# A minibinder against the helical face of a DUF86 protein

A tyrosine sits on one helical face of a DUF86 domain-containing protein from an unclassified Nitrospinota bacterium, with leucines, lysines and acidic residues for company. That face is our target, and the binder is a helical miniprotein of 64 residues.

Target sequence: MIQREIIENKLRLLLGYLSELKDFLEITYEDYLSSNKNKRTIERLIELIVECGSDISGDILSLLNGTAPESYYKSFSLLGEKGVFEKDFALGLAKYGGLRNRIAHEYGSYKDEIVYSQIKPLYKDFQRFYKAVTIYLKSLKDE

Starting binder: DPSLEEELLDLMLEVIDAGFSPAVEAKLRRWLEANGGDLSPDMLRAAEEFFKFVERFRARRRSQ

Structure prediction before any mutation:
Amino acid sequence: MIQREIIENKLRLLLGYLSELKDFLEITYEDYLSSNKNKRTIERLIELIVECGSDISGDILSLLNGTAPESYYKSFSLLGEKGVFEKDFALGLAKYGGLRNRIAHEYGSYKDEIVYSQIKPLYKDFQRFYKAVTIYLKSLKDE
Amino acid sequence: DPSLEEELLDLMLEVIDAGFSPAVEAKLRRWLEANGGDLSPDMLRAAEEFFKFVERFRARRRSQ
Repeated sequence: MIQREIIENKLRLLLGYLSELKDFLEITYEDYLSSNKNKRTIERLIELIVECGSDISGDILSLLNGTAPESYYKSFSLLGEKGVFEKDFALGLAKYGGLRNRIAHEYGSYKDEIVYSQIKPLYKDFQRFYKAVTIYLKSLKDE
Repeated sequence: DPSLEEELLDLMLEVIDAGFSPAVEAKLRRWLEANGGDLSPDMLRAAEEFFKFVERFRARRRSQ
């Protein structure tokens, strides 16, 4: 009960981050590069979304197995193993751990190009994550 | 009904995709009037929490 309420609250936080990122989905690369404020906002939103999704995934795994993995890759990929969503989708989510690490540790135009290219697919992927996890969490209560 | 749960979640995401358009929110409310009786209590609570989320998000944007 209490652990599921924590996960549900994090799902609401995730929706909030996605709603903020929505404002930037039509941003051009030129606009992305020309505004340090927008760039930092988008990068922070991506970090928050990936971290929140990983935290939710770890909480679900802890609920099921009593322990949570320490890496973003394992958090997402193991939900695929548990059948929350298809394994290929889970592996795609796990790759966003690499994107989050690039934001935290890299600088310059190469990183900017990679981050910009991921705004739209990340938005769509984490909407799918939200839906699948919400349905999965409700199915556990039916037991 | 699992298909109704997916429809509800799709409509919630549609409200977000439409930038919280009142017309799309009204579409969700009409859907709930027609289908809410077939939803589990947990999914009805999720819908209620979603409307609270919409109000909090709109209020935050007005203050900015």

The starting binder lays its first and third helices against the target. From helix 1, Leu9, Leu13 and Ile16 supply nonpolar contacts, while Asp10 and Asp17 supply polar ones. Helix 3 adds Met43, Phe50, Phe53 and Phe57, and its Arg60 and Arg61 pair with the target's Glu20 and Asp23.

Every structure here is computed, and every effect on binding is inferred from those models rather than measured. Each round makes one or more swaps in the incumbent, the best binder so far, and is compared with it.

## The middle of the interface and its edges

Round 1, I16Q/D42L/F57M/R61Q, is expected to reduce affinity sharply. In the incumbent, Ile16 rests on the target's Leu15 and Ser19, Phe57 on its Ser19 and Glu20, and Asp42 and Arg61 form salt bridges to its Lys141 and Asp23. The variant gives up both charges and makes a nonpolar contact residue polar. It has no reliable modelled placement, so the damage cannot be traced to one swap.

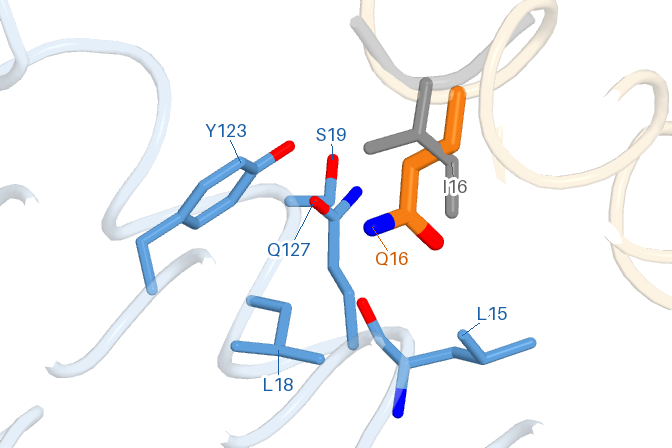
I16Q near the target's Leu15, Leu18 and Ser19, with the old side chain gray, the new one orange and target residues blue. Only one of the repeated predictions is pictured each time, with dashes for its possible hydrogen bonds; a bond that most other predictions lack is treated as absent in the text.

Round 2 brings L13N/F20N/R45Y, and predicted affinity falls steeply. Binder Leu13 lies against the target's Gln127 and binder Phe20 against its Ser19. Asparagine offers less nonpolar surface at both places, which may outweigh removing Arg45 from beside the target's like-charged Lys141. The variant's position is too uncertain to check this.

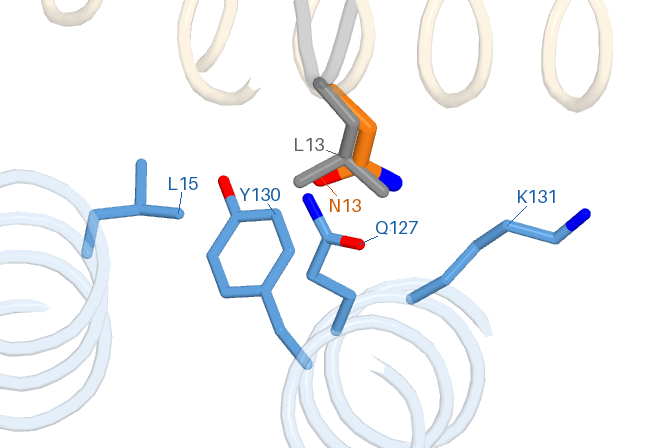
L13N, overlaid on the earlier pose, near the target's Leu15, Gln127, Tyr130 and Lys131.

With D10Q/I16Y/F53L, round 3 is expected to lose a great deal of affinity. Glutamine cannot keep Asp10's salt bridge to the target's Lys131, while Ile16 and Phe53, both touching the target's Leu15, change size and shape together. No convincing complex emerges, and the incumbent stays.

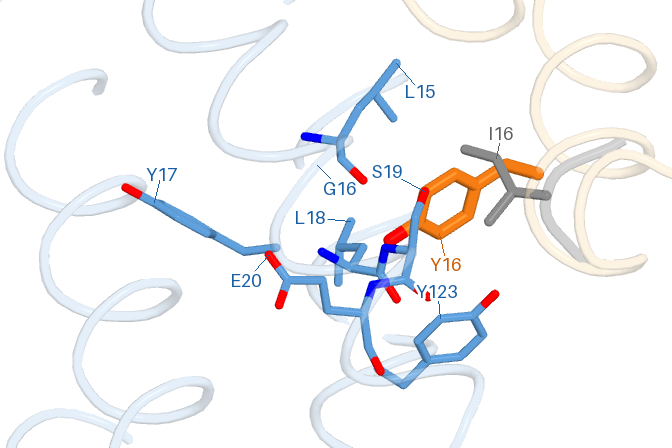
I16Y, overlaid on the earlier pose, among the target's Leu15, Leu18, Ser19 and Tyr123.

## Around the target's Lys138 and Tyr130

Round 4 makes the single swap M43Y, which is expected to enhance affinity greatly. Both methionine and tyrosine lie against the target's Lys138. A lysine has a long hydrocarbon stem beneath its charge, and a flat ring may cover it better than a flexible methionine does. The binder's Arg45 also no longer sits close to the target's Lys141, which may ease repulsion. This variant becomes the incumbent.

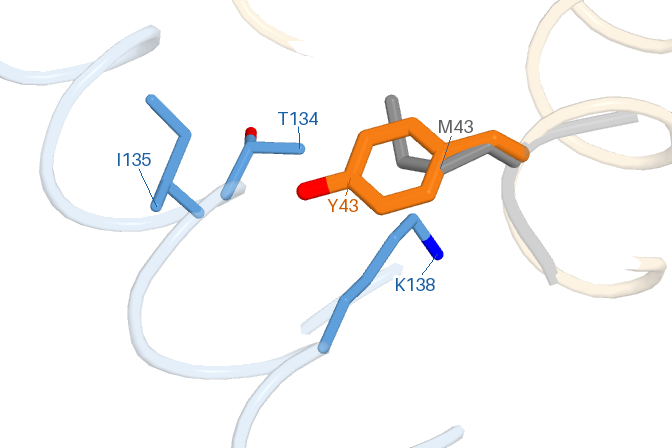
M43Y beside the target's Thr134, Ile135 and Lys138.

E7Q/L13F/A18N, in round 5, is expected to enhance affinity. Where Leu13 touches only the target's Gln127, Phe13 also reaches its Leu15, Tyr130 and Lys131, spanning two target helices. Binder positions 7 and 18 make no lasting contact before or after, and binder Glu6 loses its packing on Lys131. The ring is the likeliest source of the gain, though it is not tested alone. All three swaps carry forward.

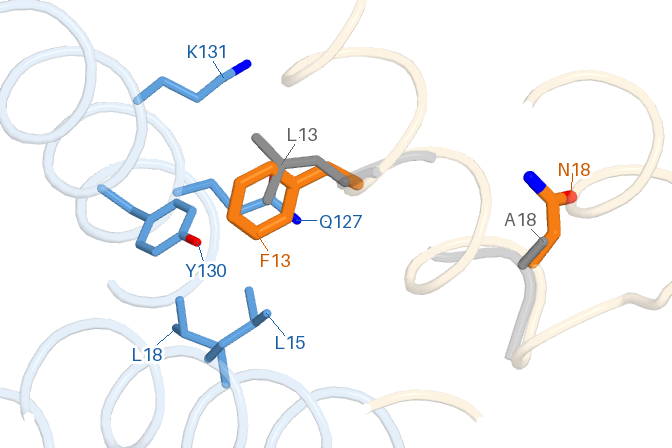
L13F and A18N, with the target's Leu15, Leu18, Gln127, Tyr130 and Lys131.

Round 6 tries P2R, and predicted affinity is essentially unchanged. This position lies in the loop at the binder's N-terminus, where neither proline nor arginine holds a contact with the target. Pro2 stays.

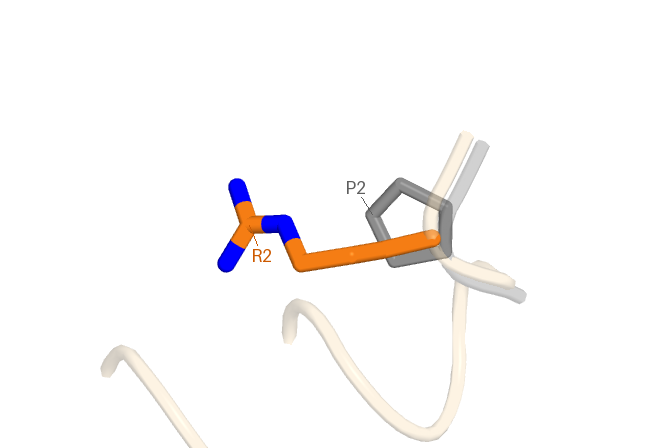
P2R, with no target residue near enough to be drawn.

In round 7, G19N/A46L/K52Q/R58Q is expected to enhance affinity. Binder Gly19 only grazes the target's Lys22, whereas Asn19 hydrogen-bonds to it. Likewise, Leu46 packs against the target's Lys138, which alanine hardly reaches. Positions 52 and 58 stay clear of the target.

Elsewhere, binder Leu9 picks up the target's Tyr130, Phe13 picks up its Leu18, and Glu49 forms a salt bridge with its Arg12, while binder Phe20 eases off the target's Ser19. The credit cannot be divided, and all four swaps enter the incumbent.

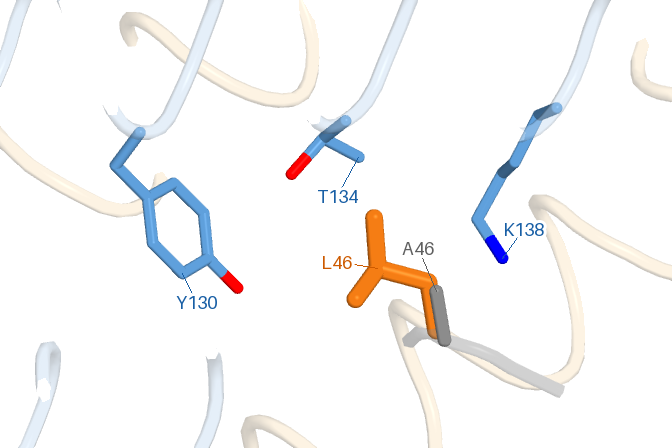
A46L near the target's Tyr130, Thr134 and Lys138.

M12I, in round 8, is expected to leave affinity about where it is. The incumbent's Met12 touches the target's Tyr130, and the shorter, branched isoleucine does not. Binder Leu9 loses Tyr130 too, while Phe53 gains the target's Ser19. These particular Tyr130 contacts seem dispensable, but the swap offers no advantage and Met12 remains.

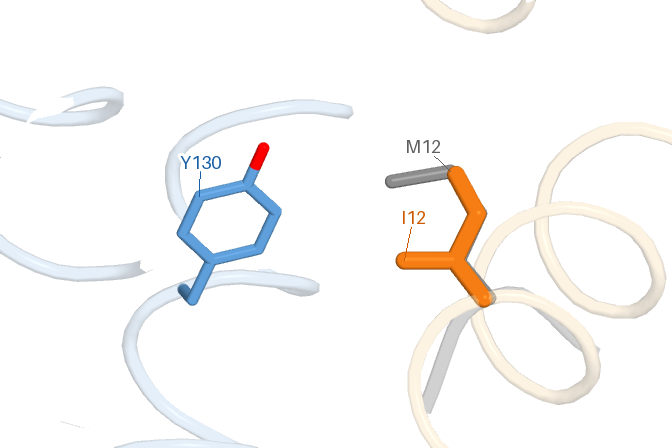
M12I beside the target's Tyr130.

Round 9 combines E6T/F13I/Y43F/R61Y, and a large drop in affinity is expected. Ile13 keeps the target's Gln127 and Lys131 but loses its Leu15, Leu18 and Tyr130. Tyr61 trades a salt bridge to the target's Asp23 for a hydrogen bond, though binder Arg60 now pairs with that aspartate. Phe43 still rests on Lys138, and position 6 still just brushes Ile135. The shrunken reach of position 13 is the most plausible cause.

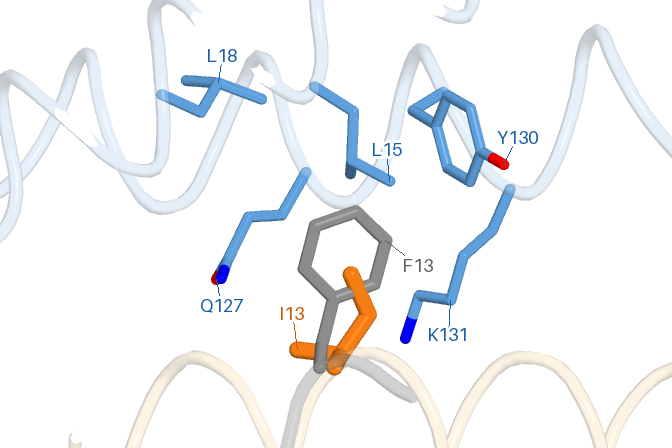
F13I among the target's Leu15, Leu18, Gln127, Tyr130 and Lys131.

## The polar rim

D17W/D42L/Y43F, round 10, is expected to reduce affinity. The incumbent's Asp17 hydrogen-bonds to the target's Tyr123 and Gln127 and pairs with its Lys124. Tryptophan replaces that network with packing on the target's Lys22, Leu25 and Tyr123 and a backbone hydrogen bond to Lys22.

Binder Leu42 now packs on the target's Leu137 and Lys138, Phe43 extends to its Thr134 and Ile135, and Glu5 pairs with its Lys138, while Leu46 loses that lysine. Added contact need not mean a better interface: it may fail to repay the loss of well-matched polar partners.

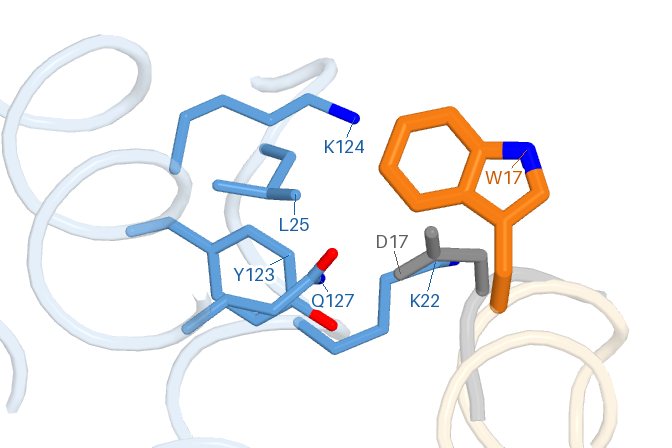
D17W with the target's Lys22, Leu25, Tyr123, Lys124 and Gln127.

Round 11 tests D42E alone, with no appreciable change expected in affinity. By now binder Asp42 merely skims the target's Arg4 and Lys138. Glutamate keeps the charge and adds length, yet only skims Lys138, so the incumbent stands.

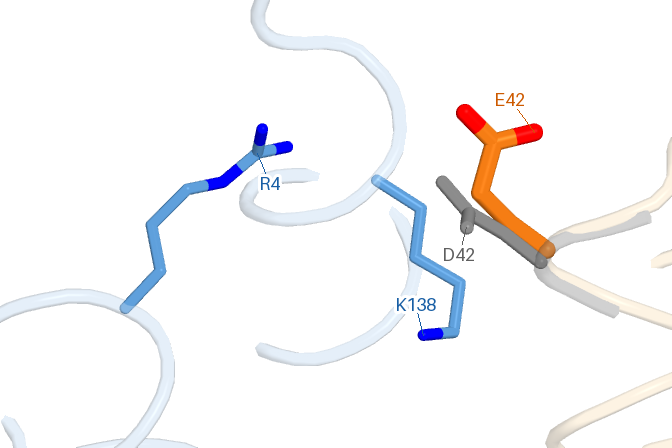
D42E near the target's Arg4 and Lys138.

For F57E, in round 12, the prediction is much the same affinity. Binder Phe57 packs on the target's Ser19 and Glu20, whereas glutamate scarcely meets Ser19. Trading a ring for a charge at so little cost suggests that this contact is peripheral. Phe57 is retained.

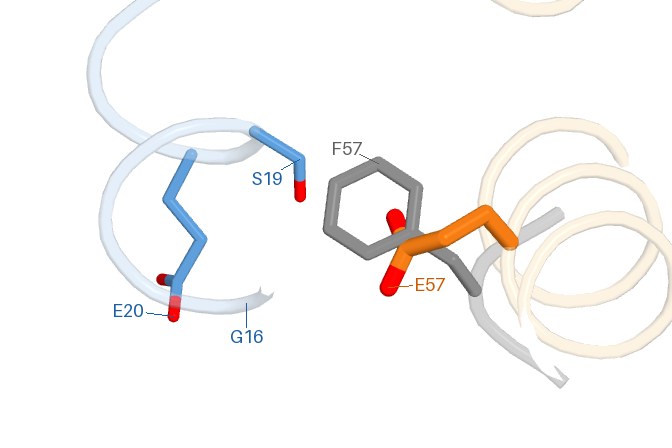
F57E near the target's Gly16, Ser19 and Glu20.

## The nonpolar strip from Leu15 to Lys138

Round 13, L9H/F13W/F50I, is expected to reduce affinity severely. Binder Leu9 normally nestles against the target's Tyr130, Lys131, Thr134 and Ile135, while Phe13 and Phe50 share its Leu15. Histidine adds polarity, tryptophan adds bulk and isoleucine removes a ring. Any of these could spoil the fit, and the model finds no trustworthy arrangement to distinguish them.

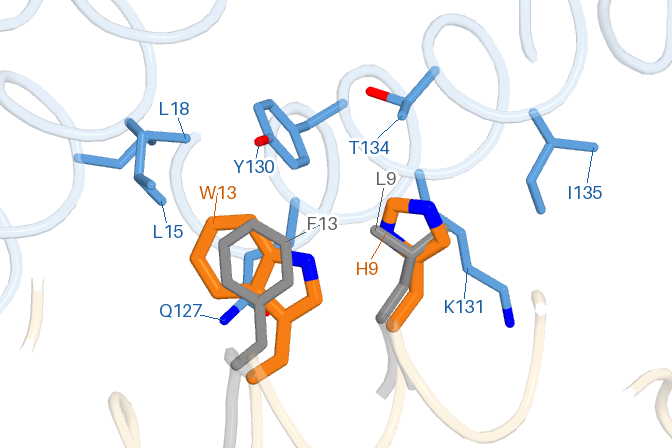
F13W and L9H along the target's Leu15, Leu18, Tyr130, Lys131, Thr134 and Ile135.

Expected affinity is far lower with E6Y/Y43E/R45M/L46Q in round 14. Binder Tyr43 and Leu46 both pack on the target's Lys138, but Glu43 hardly touches it and Gln46 only grazes Thr134. Met45 sheds arginine's salt bridge to the target's Glu8, along with its proximity to the positive Arg12 and Lys138. New packing by binder Tyr6 and Glu5 on the target's Ile135 does not compensate. The lysine appears to favor nonpolar cover over an opposite charge at position 43.

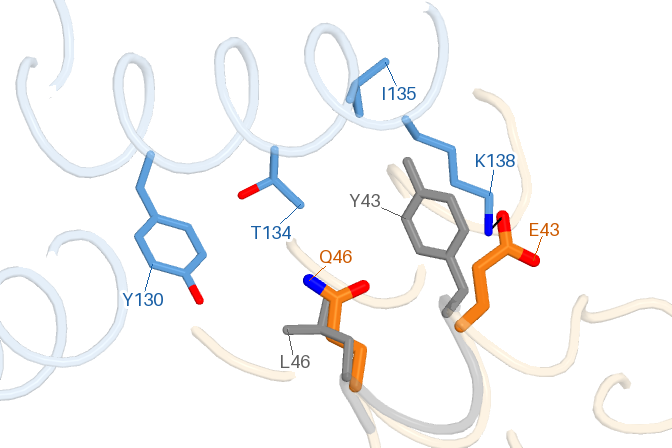
L46Q and Y43E near the target's Tyr130, Thr134, Ile135 and Lys138.

Round 15 introduces E6R/L9M/Y43A/E49K, which is expected to reduce affinity drastically. The binder shifts, and none of the new side chains holds a contact. Gone are Leu9's packing, Tyr43's cover of the target's Lys138 and Glu49's salt bridge to its Arg12. Binder Phe13, Ile16 and Leu46 also lose the target's Leu18, Leu15 and Lys138, respectively. Turning two glutamates positive beside a lysine- and arginine-rich surface may contribute, as may losing the ring.

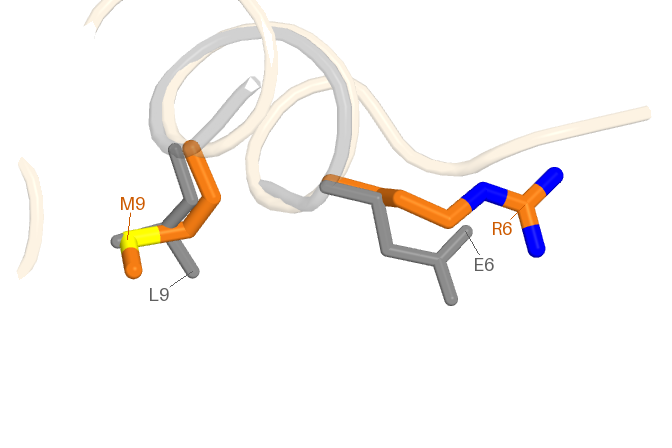
L9M and E6R, with the old binder overlaid on the new pose and no target residue close enough to draw.

F13S/I16V/F20S follows in round 16, at a heavy predicted cost in affinity. All three side chains shrink. Serine is unlikely to match Phe13's reach from the target's Leu15 to its Lys131, and valine offers less than Ile16 to its Leu15 and Ser19. Binder Phe20 has little contact to lose. Thinner central packing is a reasonable explanation, although the variant cannot be placed with confidence.

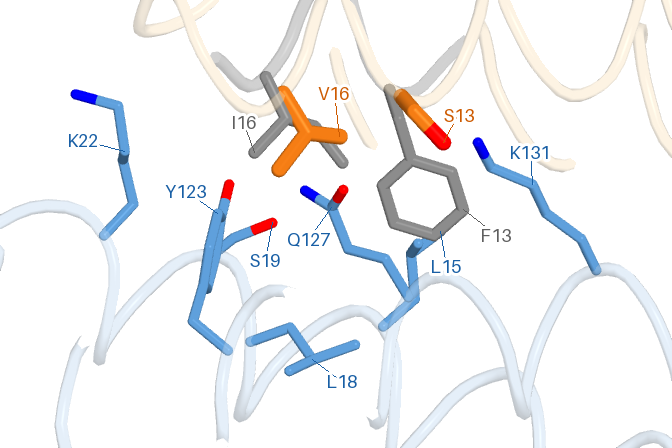
F13S and I16V, overlaid on the earlier pose, near the target's Leu15, Leu18, Ser19, Gln127 and Lys131.

In round 17, L9F/I16M/D42E/R61E is expected to reduce affinity. Phe9 keeps leucine's partners, Met16 adds the target's Leu18, Glu42 packs on its Lys138, and binder Phe20 and Phe53 gain its Ser19. However, Phe13 loses the target's Leu15 and Leu18, perhaps displaced by its changed neighbors. Glu61 forfeits the salt bridge to the target's Asp23, and Phe57 leaves its Glu20. Since D42E is neutral alone, suspicion falls on the other swaps.

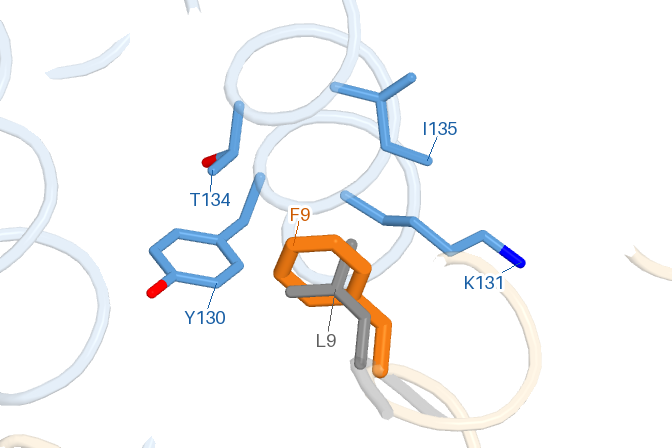
L9F against the target's Tyr130, Lys131, Thr134 and Ile135.

Round 18 makes R45Q/F50D/F57V, and affinity is expected to fall a long way. Asp50 still touches the target's Leu15, and adds a salt bridge to its Arg12 and a hydrogen bond to its Tyr130. But Gln45 loses the target's Glu8, Val57 barely meets its Ser19, and the binder moves. Ile16 loses its packing and Phe13 leaves the target's Leu18, although binder Glu6, Tyr43 and Leu46 find new contacts. Putting a charge beside Leu15 may cost more than its polar bonds return.

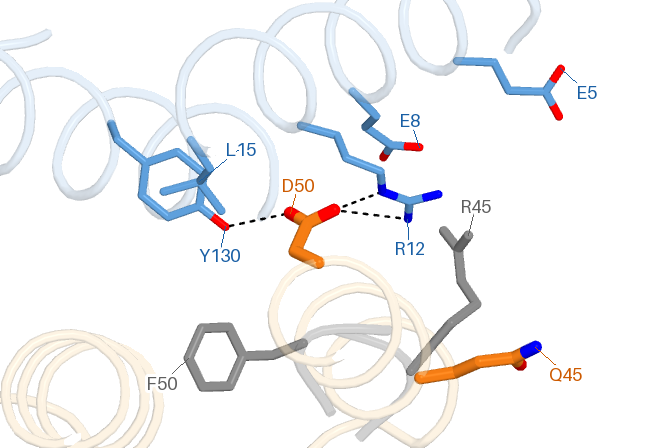
F50D and R45Q near the target's Glu8, Arg12, Leu15 and Tyr130.

## The whole interface

The best design is the incumbent from round 7, carrying E7Q/L13F/A18N/G19N/M43Y/A46L/K52Q/R58Q. Its interface is modelled with confidence, and it is expected to have much greater affinity than the starting binder.

Final binder: DPSLEEQLLDLMFEVIDNNFSPAVEAKLRRWLEANGGDLSPDYLRLAEEFFQFVERFQARRRSQ

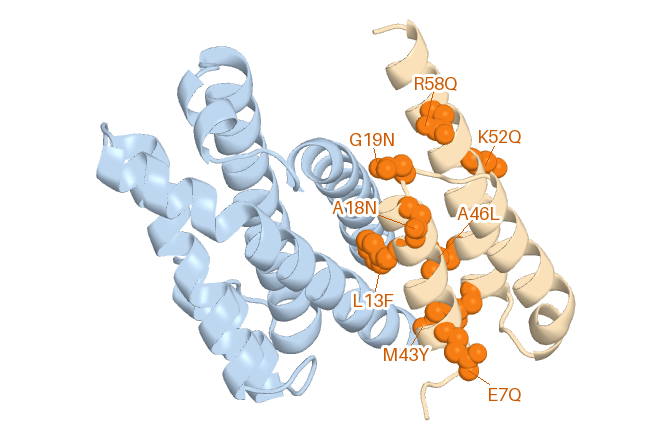
The final complex, with the target pale blue, the binder pale orange and the side chains that differ from the start shown as orange spheres.

The predictions favor a nonpolar center with matched polar groups around it. The firmest evidence is for tyrosine at binder position 43, against the target's Lys138, where Leu46 joins it. Phenylalanine suits position 13, reaching the target's Leu15, Leu18 and Tyr130; the smaller and larger replacements for it all appear in poorer designs, though always with other swaps. With the same caveat, the models favor keeping Leu9 against the target's Thr134 and Ile135, and Ile16, Phe50 and Phe53 around its Leu15.

At the rim, the favored design pairs binder Asp10 with the target's Lys131, Asp17 with its Tyr123, Lys124 and Gln127, Asn19 with its Lys22, Glu49 with its Arg12, and Arg61 with its Asp23. Binder positions 2, 12, 42 and 57 each tolerate the swap tested alone there.

The predictions argue against shrinking the central side chains or making them polar, stripping the cover from the target's Lys138, reversing paired charges, and adding contacts at the expense of those that Phe13 and Asp17 already make.